# Refining a minibinder against an ECF sigma factor

The binder covers a largely helical surface of an RNA polymerase sigma-70 factor (ECF subfamily) from Phyllobacteriaceae, where hydrophobic patches lie among charged side chains. Nothing here was measured experimentally: all structures and outcomes are computational predictions.

Target: MPGETDYAPPVDEIVTLIPALRAFARTWRRHPPDVDALVEQTLRHALDNPEDYDPGCGMRAWLLSIMRRASSQPYRPGVEADGDPQHRRSRTERQRRIAEAVDALPEPLREVVILVEVLRLPHGEAAAICGCSTATLRDRLAQAERQLLERSGAGLSEVQAGE

Starting binder, 89 residues: MNKFIILNIDPYVYGGPPPYGGFFGNAKSEKDAEKRIDEYEKKLDKLPDSEEVKELKEMLKEAKKNLKEYFKKDKKESKKFLKKVLGEN

Computed backbone of the complex, before any changes:
């Protein structure tokens, strides 16, 4: 029997996690429709397989782990234009450079940056989602920092004075 | 930390146009999000007043000013999205 008839996860909790799912989906998807398709795929899998939920890990880690597995499946990329004027007006040049630098990271580095720095997950939870040790997670974060400095040097180096 | 602060503040930088993105990452409530903004403001206040620090401070002020509206729009859109997934729409 599906767990949703006996003790289904609360809808309110899932609603609060959708922004986090969208952020993590950016690890593998660039355009908003592709991001939403991955989030939808993640939620459908979770809802179709409630017996796989482990309350010990929590809903957030469970959904993010499902997404990570789903991300390796083939998909048809969207072809939206990058030149949306509203997007350009809502972001500064610095914001754009940082987003581009994160998008240019190798996938294993991009995923740990999003989990830890964007979503602020504890290192243990992030490592579990990635299927790696906390030592490997910290090494990947250090590598990501070095690459972000290389790709966006002027902007990032100007902020680092407060380190 | 300062290198990544912009990813935490601006849901449009990494999550796309509204209503996309992880506004303040895993913030549980408007109060939690405001607390995170206050923490970042304190960190920025300890730094020399460079152009980037001024820009980040301005982004935090704008986020705090619009926090209630952003959080309500995110929640409303997320409910609509979930209803679509459930086939209720």
């Amino acid at each position: 029997m599906p767990g949703e008839t006996d003790y289904a996860p609360p809808v309110d909790e899932i609603v609060t996690l959708i922004p986090a799912l969208r952020a993590f989906a950016r690890t593998w998807r660039r355009h908003p429709p592709d991001v939403d398709a991955l989030v939808e795929q993640t939620l459908r899998h979770a809802l179709d397989n409630p017996e796989d939920y482990d309350p010990g890990c929590g809903m957030r880690a469970w959904l993010l782990s499902i997404m990570r597995r789903a991300s390796s499946q083939p998909y048809r990329p969207g072809v939206e234009a990058d030149g949306d004027p509203q997007h350009r007006r809502s972001r500064t040049e610095r914001q754009r450079r940082i987003a581009e630098a994160v998008d240019a990271l190798p996938e294993p580095l991009r995923e740990v940056v999003i989990l830890v720095e964007v979503l602020r997950l504890p290192h243990g939870e992030a490592a579990a989602i990635c299927g790696c040790s906390t030592a490997t997670l910290r090494d990947r974060l250090a590598q990501a920092e070095r690459q972000l400095l290389e790709r966006s040097g002027a902007g990032l180096s100007e902020v680092q004075a407060g380190e | 930390m300062n290198k990544f602060i912009i990813l935490n503040i601006d849901p449009y930088v990494y999550g796309g146009p509204p209503p996309y993105g992880g506004f303040f990452g895993n913030a549980k409530s408007e109060k939690d999000a405001e607390k995170r903004i206050d923490e970042y403001e304190k960190k920025l206040d300890k730094l020399p007043d460079s152009e980037e620090v001024k820009e980040l401070k301005e982004m935090l002020k704008e986020a705090k000013k619009n926090l209630k509206e952003y959080f309500k729009k995110d929640k409303k859109e997320s409910k609509k999205f979930l209803k679509k997934v459930l086939g209720e729409n």

The binder's first helix meets the target around V102 and I114, while its third reaches the target's V11 to L47 region. Each mutant is built on, and compared with, the best so far, called the working design.

## 1. N8D/Y40A/E55T

Binder N8 has no stable contact, Y40 grazes target R120, and E55 hydrogen-bonds to target T92. The modelled interaction holds about level, so the starting design stays. The pose shifts and D8 forms a salt bridge with target R120, but A40 loses touch and T55 only brushes target T92. Gains and losses may cancel.

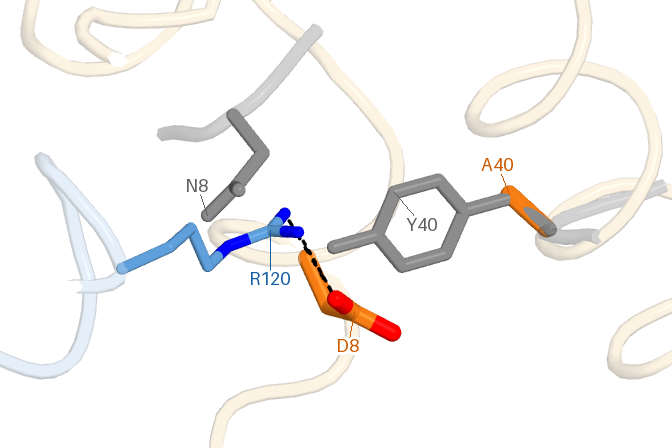
N8D and Y40A near target R120, with the old binder overlaid on the new pose, old side chains gray, new ones orange and target residues blue. Each close-up shows one of several predicted models, with close polar atoms joined by dashes; the text follows the consensus of the predictions, so the two can differ.

## 2. Y40E/V85N/L86N

Besides Y40, this mutant replaces V85, which rests on target E40 and L43, and L86, which rests on target L47. The modelled interaction gets far weaker, and the mutant is dropped. The model cannot place the binder reliably. Putting polar asparagines against the target's leucines is a plausible cause.

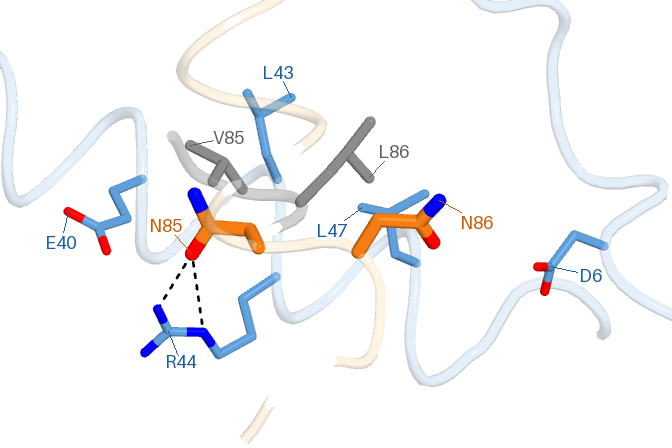
V85N and L86N with target E40, L43, R44 and L47.

## 3. F4L/Y14N/G25A

Binder F4 and G25 skim target E117 and L119, respectively. Y14 lies against target R26, V102 and I114, hydrogen-bonding to R26 and D103. The modelled interaction gets stronger, and all three replacements enter the working design.

L4 has no lasting contact and N14 only grazes target A23 and V118, while A25 meets target P19 and binder E52 gains target L156. These modest additions hardly explain a gain despite losing the tyrosine's contacts.

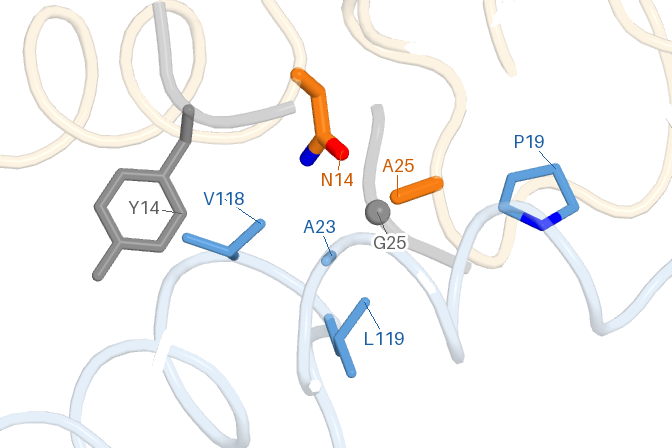
Y14N and G25A near target P19, A23, V118 and L119, with the old binder overlaid on the new pose.

## 4. N8Y/P11Q/V13I

Binder N8 is unengaged, P11 brushes target Q95, and V13 now sits on target I114 and V118. Together these replacements strengthen the modelled interaction, and the mutant becomes the working design.

In a shifted pose, Y8 covers target R94, Q95 and I98. I13 keeps the valine's partners and adds target A23 and R26, including a backbone hydrogen bond to R26. Binder I5 and I9 gain target I98 and V102, respectively, while Q11 remains marginal. Broader hydrophobic packing probably helps, though no single replacement can be credited.

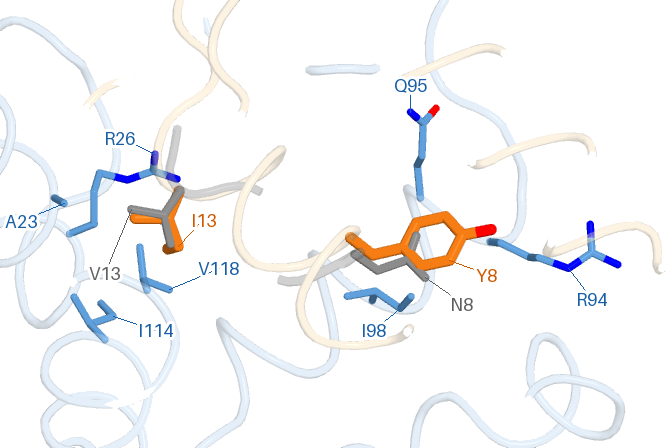
V13I and N8Y with target A23, R26, R94, I98, I114 and V118.

## 5. L4F/E55D/F81N

Binder L4 now touches target V159, E55 engages target T92 and R94, and F81 spans target D36, V39, E40 and L43. A weaker modelled interaction follows, leaving the working design in place. F4 keeps its contact, but D55 loses the salt bridge to target R94. N81 hydrogen-bonds to target R22 and E40, apparently a poor trade for the ring's broad packing.

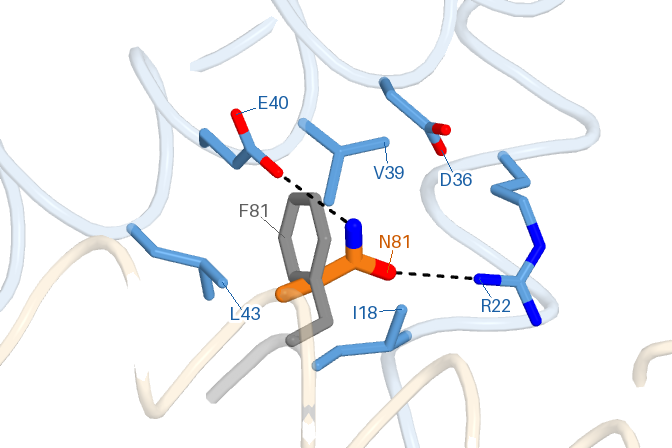
F81N with target I18, R22, V39, E40 and L43.

## 6. D10A/E55I/S78E

Binder D10 grazes target V118, E55 bonds with target T92 and R94, and S78 rests on target I18. The modelled interaction weakens, so none is kept. A10 and E78 retain their predecessors' contacts, while I55 loses both bonds and binder I5 leaves target I98 and L148. A charged glutamate may also sit poorly against the target's hydrophobic I18.

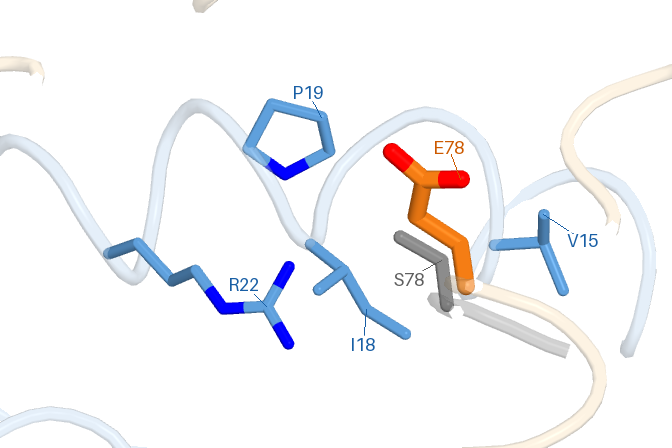
S78E with target V15, I18, P19 and R22.

## 7. I6Y/E55S/D74E

Here E55 changes alongside I6, which touches target E117, and D74, which pairs with target R22. The modelled interaction is essentially unchanged, and the working design stays. Y6 adds target V113, and E74 keeps the salt bridge while adding target P19. S55 loses contact altogether, suggesting that the glutamate's bonds are dispensable or offset here.

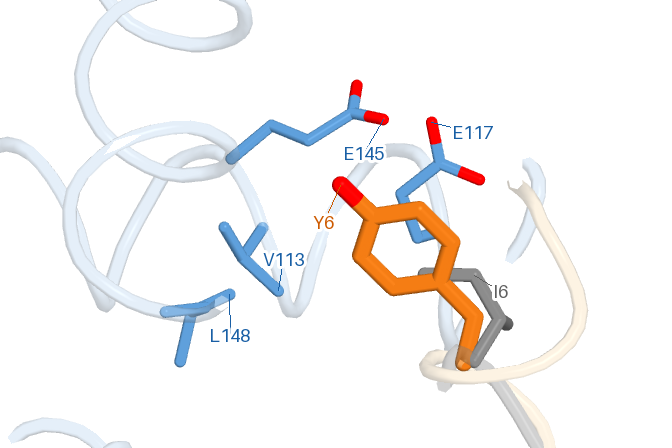
I6Y with target V113, E117, E145 and L148.

## 8. Y12F/I13L/Y40K

Binder Y12 now occupies much of Y14's original site, covering target A99, V102 and D103 and hydrogen-bonding to R26 and D103. I13 fills the neighbouring patch, and Y40 skims target R120. This mutant is set aside, as the modelled interaction gets weaker.

The pose shifts, F12 only brushes target V118, L13 disengages, and K40 brings positive charge near target R120. Phenylalanine lacks the hydroxyl that can bond to target D103, and leucine branches differently from isoleucine, so either could unseat the helix.

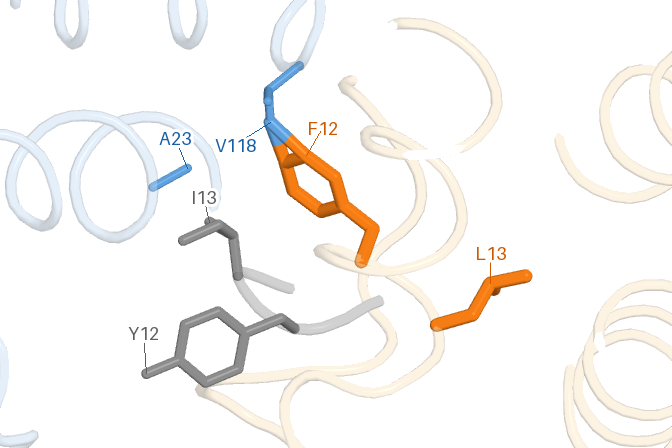
Y12F and I13L near target A23 and V118, with the old binder overlaid on the new pose.

## 9. R36D/E55D/L82N

Binder R36 lies against target R120 despite their like charges, E55 engages target T92 and R94, and L82 rests on target V11 and I14. The modelled interaction weakens sharply, and the mutant is discarded. D36 makes no salt bridge, D55 keeps only target T92, and N82 moves to target V15. Losing leucine from a hydrophobic patch seems the likeliest cost.

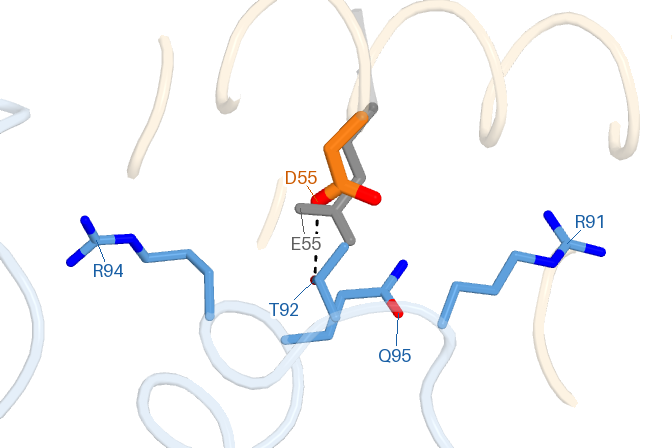
E55D with target R91, T92, R94 and Q95.

## 10. M1N/I5D/I13W

Binder M1 is free, I5 nestles against target I98, L148 and L156, and I13 contacts target A23, R26, I114 and V118. The result is a much weaker modelled interaction, and nothing carries forward.

The pose shifts, and N1 hardly touches the target. D5 pairs with target R94 but gives up both leucines. W13 reaches target V102 and R110 while losing A23 and V118. Charge at one hydrophobic site and excess bulk at the other probably disturb the fit.

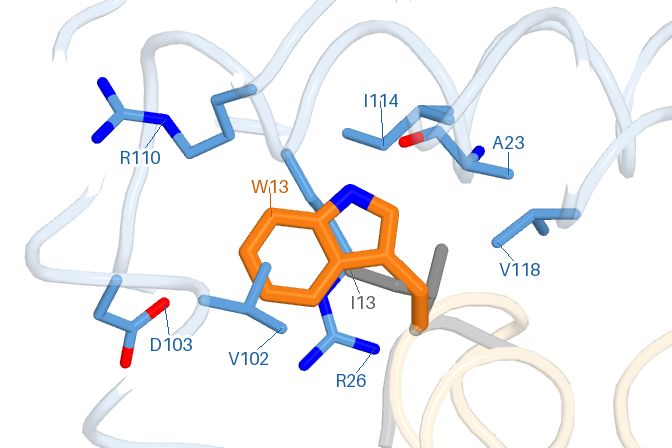
I13W with target A23, R26, V102, R110, I114 and V118.

## 11. K3R/D10Y/F81W

Binder K3 has no stable partner, D10 grazes target V118, and F81 spans target D36, V39, E40 and L43. With these replacements the modelled interaction becomes far weaker, so they are dropped.

R3 skims the target's tail, Y10 engages target E117 and V118, and W81 trades target D36 for I18. Binder K84 loses its salt bridge to target E40. The larger ring may crowd its site, but the contacts do not explain so large a loss.

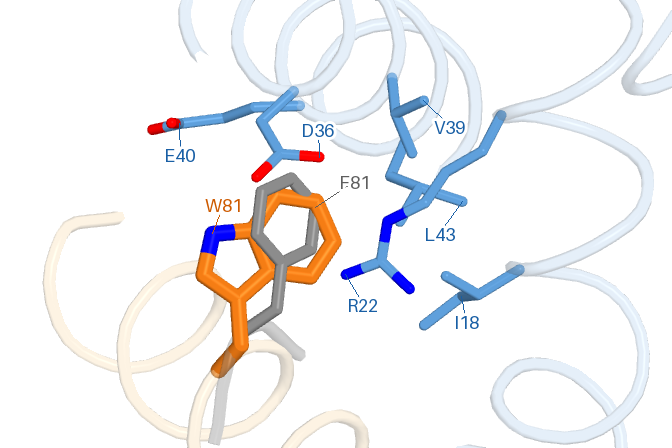
F81W with target I18, D36, V39, E40 and L43.

## 12. Y8K/Y40W/L82N

Binder Y8 covers target R94, Q95 and I98, Y40 brushes target R120, and L82 sits on target V11 and I14. The working design stays, because the modelled interaction gets much weaker. K8 retains only target I98, W40 is unengaged, and N82 again moves to target V15. This second large loss with L82N suggests that the site needs a hydrophobic residue.

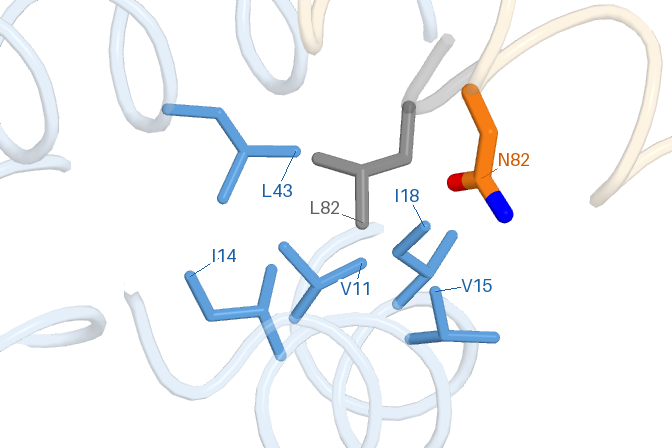
L82N with target V11, I14, V15, I18 and L43.

## 13. I5V/R36Q/K84S

Binder I5 contacts target I98, L148 and L156, R36 abuts target R120, and K84 pairs with target E40. The modelled interaction loses strength, and the mutant is not kept. V5 reaches only target L156, Q36 grazes target R120, and S84 loses the salt bridge. The lost packing and charge pairing may outweigh any relief from separating the arginines' like charges.

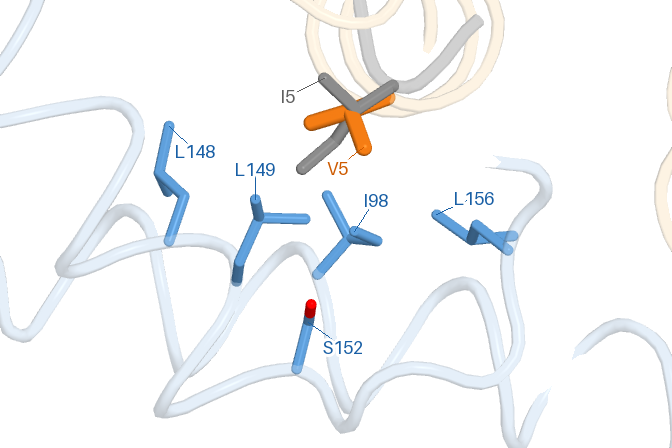
I5V with target I98, L148, L149 and L156.

## 14. N2T/Y12F/R36Y

Binder N2 is now unengaged, Y12 hydrogen-bonds to target R26 and D103, and R36 touches target R120. A weaker modelled interaction rules this mutant out. T2 remains free and Y36 keeps its contact, but the pose shifts and F12 leaves its site for target V118. With I13 retained this time, suspicion falls more on the missing hydroxyl.

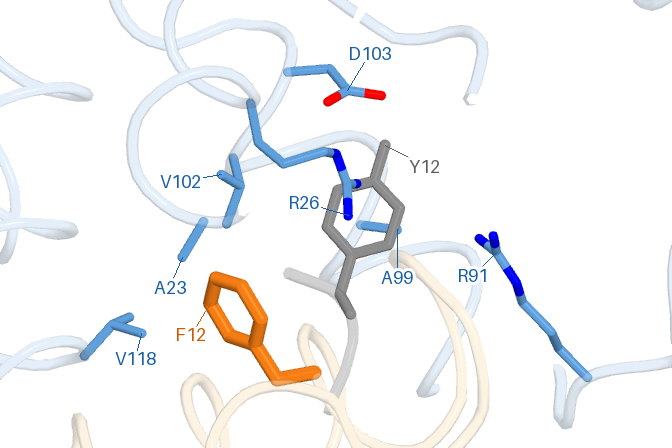
Y12F with target R26, A99, V102, D103 and V118.

## 15. L4Y/E52Q/L86M

Binder L4 touches target V159, E52 lies along target R94, L156 and V159, and L86 meets target L47. The modelled interaction is about as strong as before, so the working design stands. Y4 and Q52 preserve their contacts, Q52 adds a hydrogen bond to the backbone of target G155, and M86 switches to target V11. These positions seem to allow some latitude.

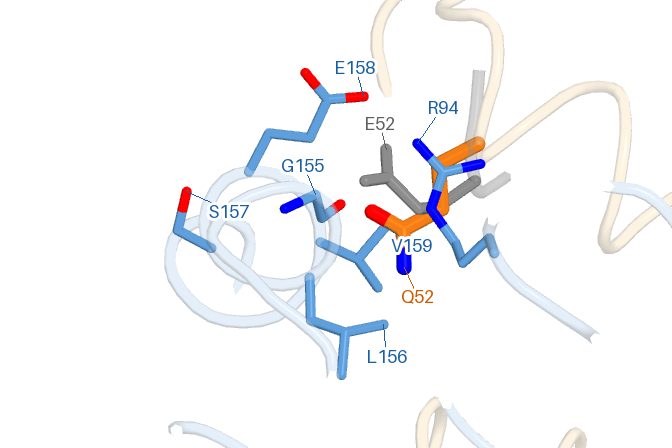
E52Q with target R94, G155, L156 and V159.

## 16. Y12F/E52L/E88D

Binder Y12 bonds to target R26 and D103, E52 contacts target R94, L156 and V159, and E88 is free. The modelled interaction gets weaker, and the mutant is dropped. F12 disengages in a shifted pose, L52 loses target L156, and D88 stays free. Y12F has now accompanied a shift and a loss with three sets of companions, strengthening the case for the hydroxyl.

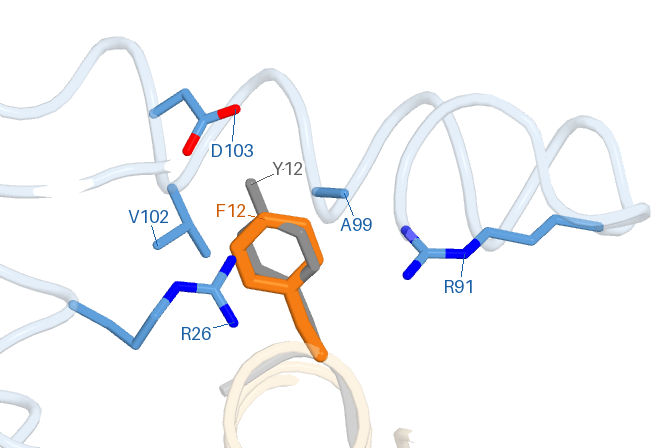
Y12F with target R26, A99, V102 and D103.

## 17. I6R/I13T/V85D

Binder I6 touches target E117, I13 fills the patch around target I114, and V85 rests on target E40, L43 and R44. The modelled interaction weakens greatly, and the working design remains. R6 gains a salt bridge to target E117, but T13 keeps only target V118, and D85 sets negative charge against target E40. Lost packing and repulsion probably overwhelm the new bond.

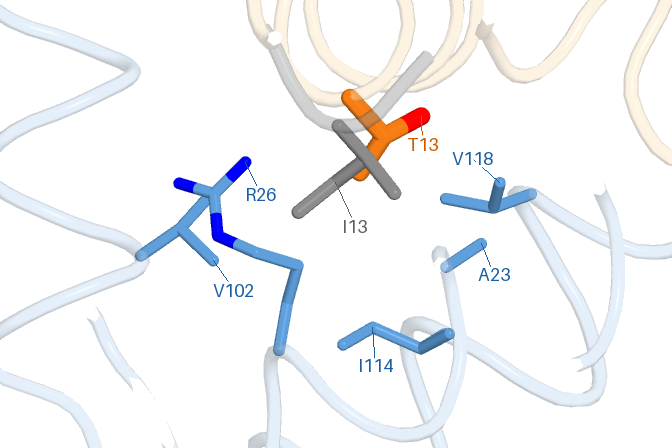
I13T with target A23, R26, V102, I114 and V118.

## What the predictions favor

The best design is mutant 4, carrying F4L/N8Y/P11Q/V13I/Y14N/G25A. Its modelled interaction is far stronger than the starting design's, and its interface is predicted with confidence.

Final binder: MNKLIILYIDQYINGGPPPYGGFFANAKSEKDAEKRIDEYEKKLDKLPDSEEVKELKEMLKEAKKNLKEYFKKDKKESKKFLKKVLGEN

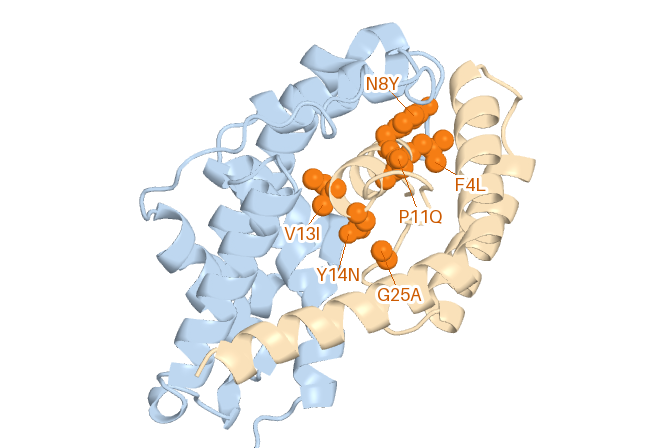
The final complex, with the target pale blue, the binder pale orange and side chains that differ from the start as orange spheres.

Because replacements came in groups, each preference is an inference. On the binder's first helix, the predictions favor isoleucine at 5 against target I98, L148 and L156, tyrosine at 8 over target R94 to I98, tyrosine at 12 bonding to target D103, and isoleucine at 13 against target I114 and V118. Size and shape appear to matter as well as hydrophobicity.

On the third helix, they favor F81, L82 and V85 against the target's hydrophobic V11, I14, V39 and L43, with a nonpolar residue at 86. Binder D74 and K84 supply salt bridges to target R22 and E40, while binder positions 4, 6, 52 and 55 accept some variation.

The predictions argue against polar or charged replacements at binder positions 5, 13, 81, 82 and 85, tryptophan at 13 or 81, and removing the hydroxyl from Y12.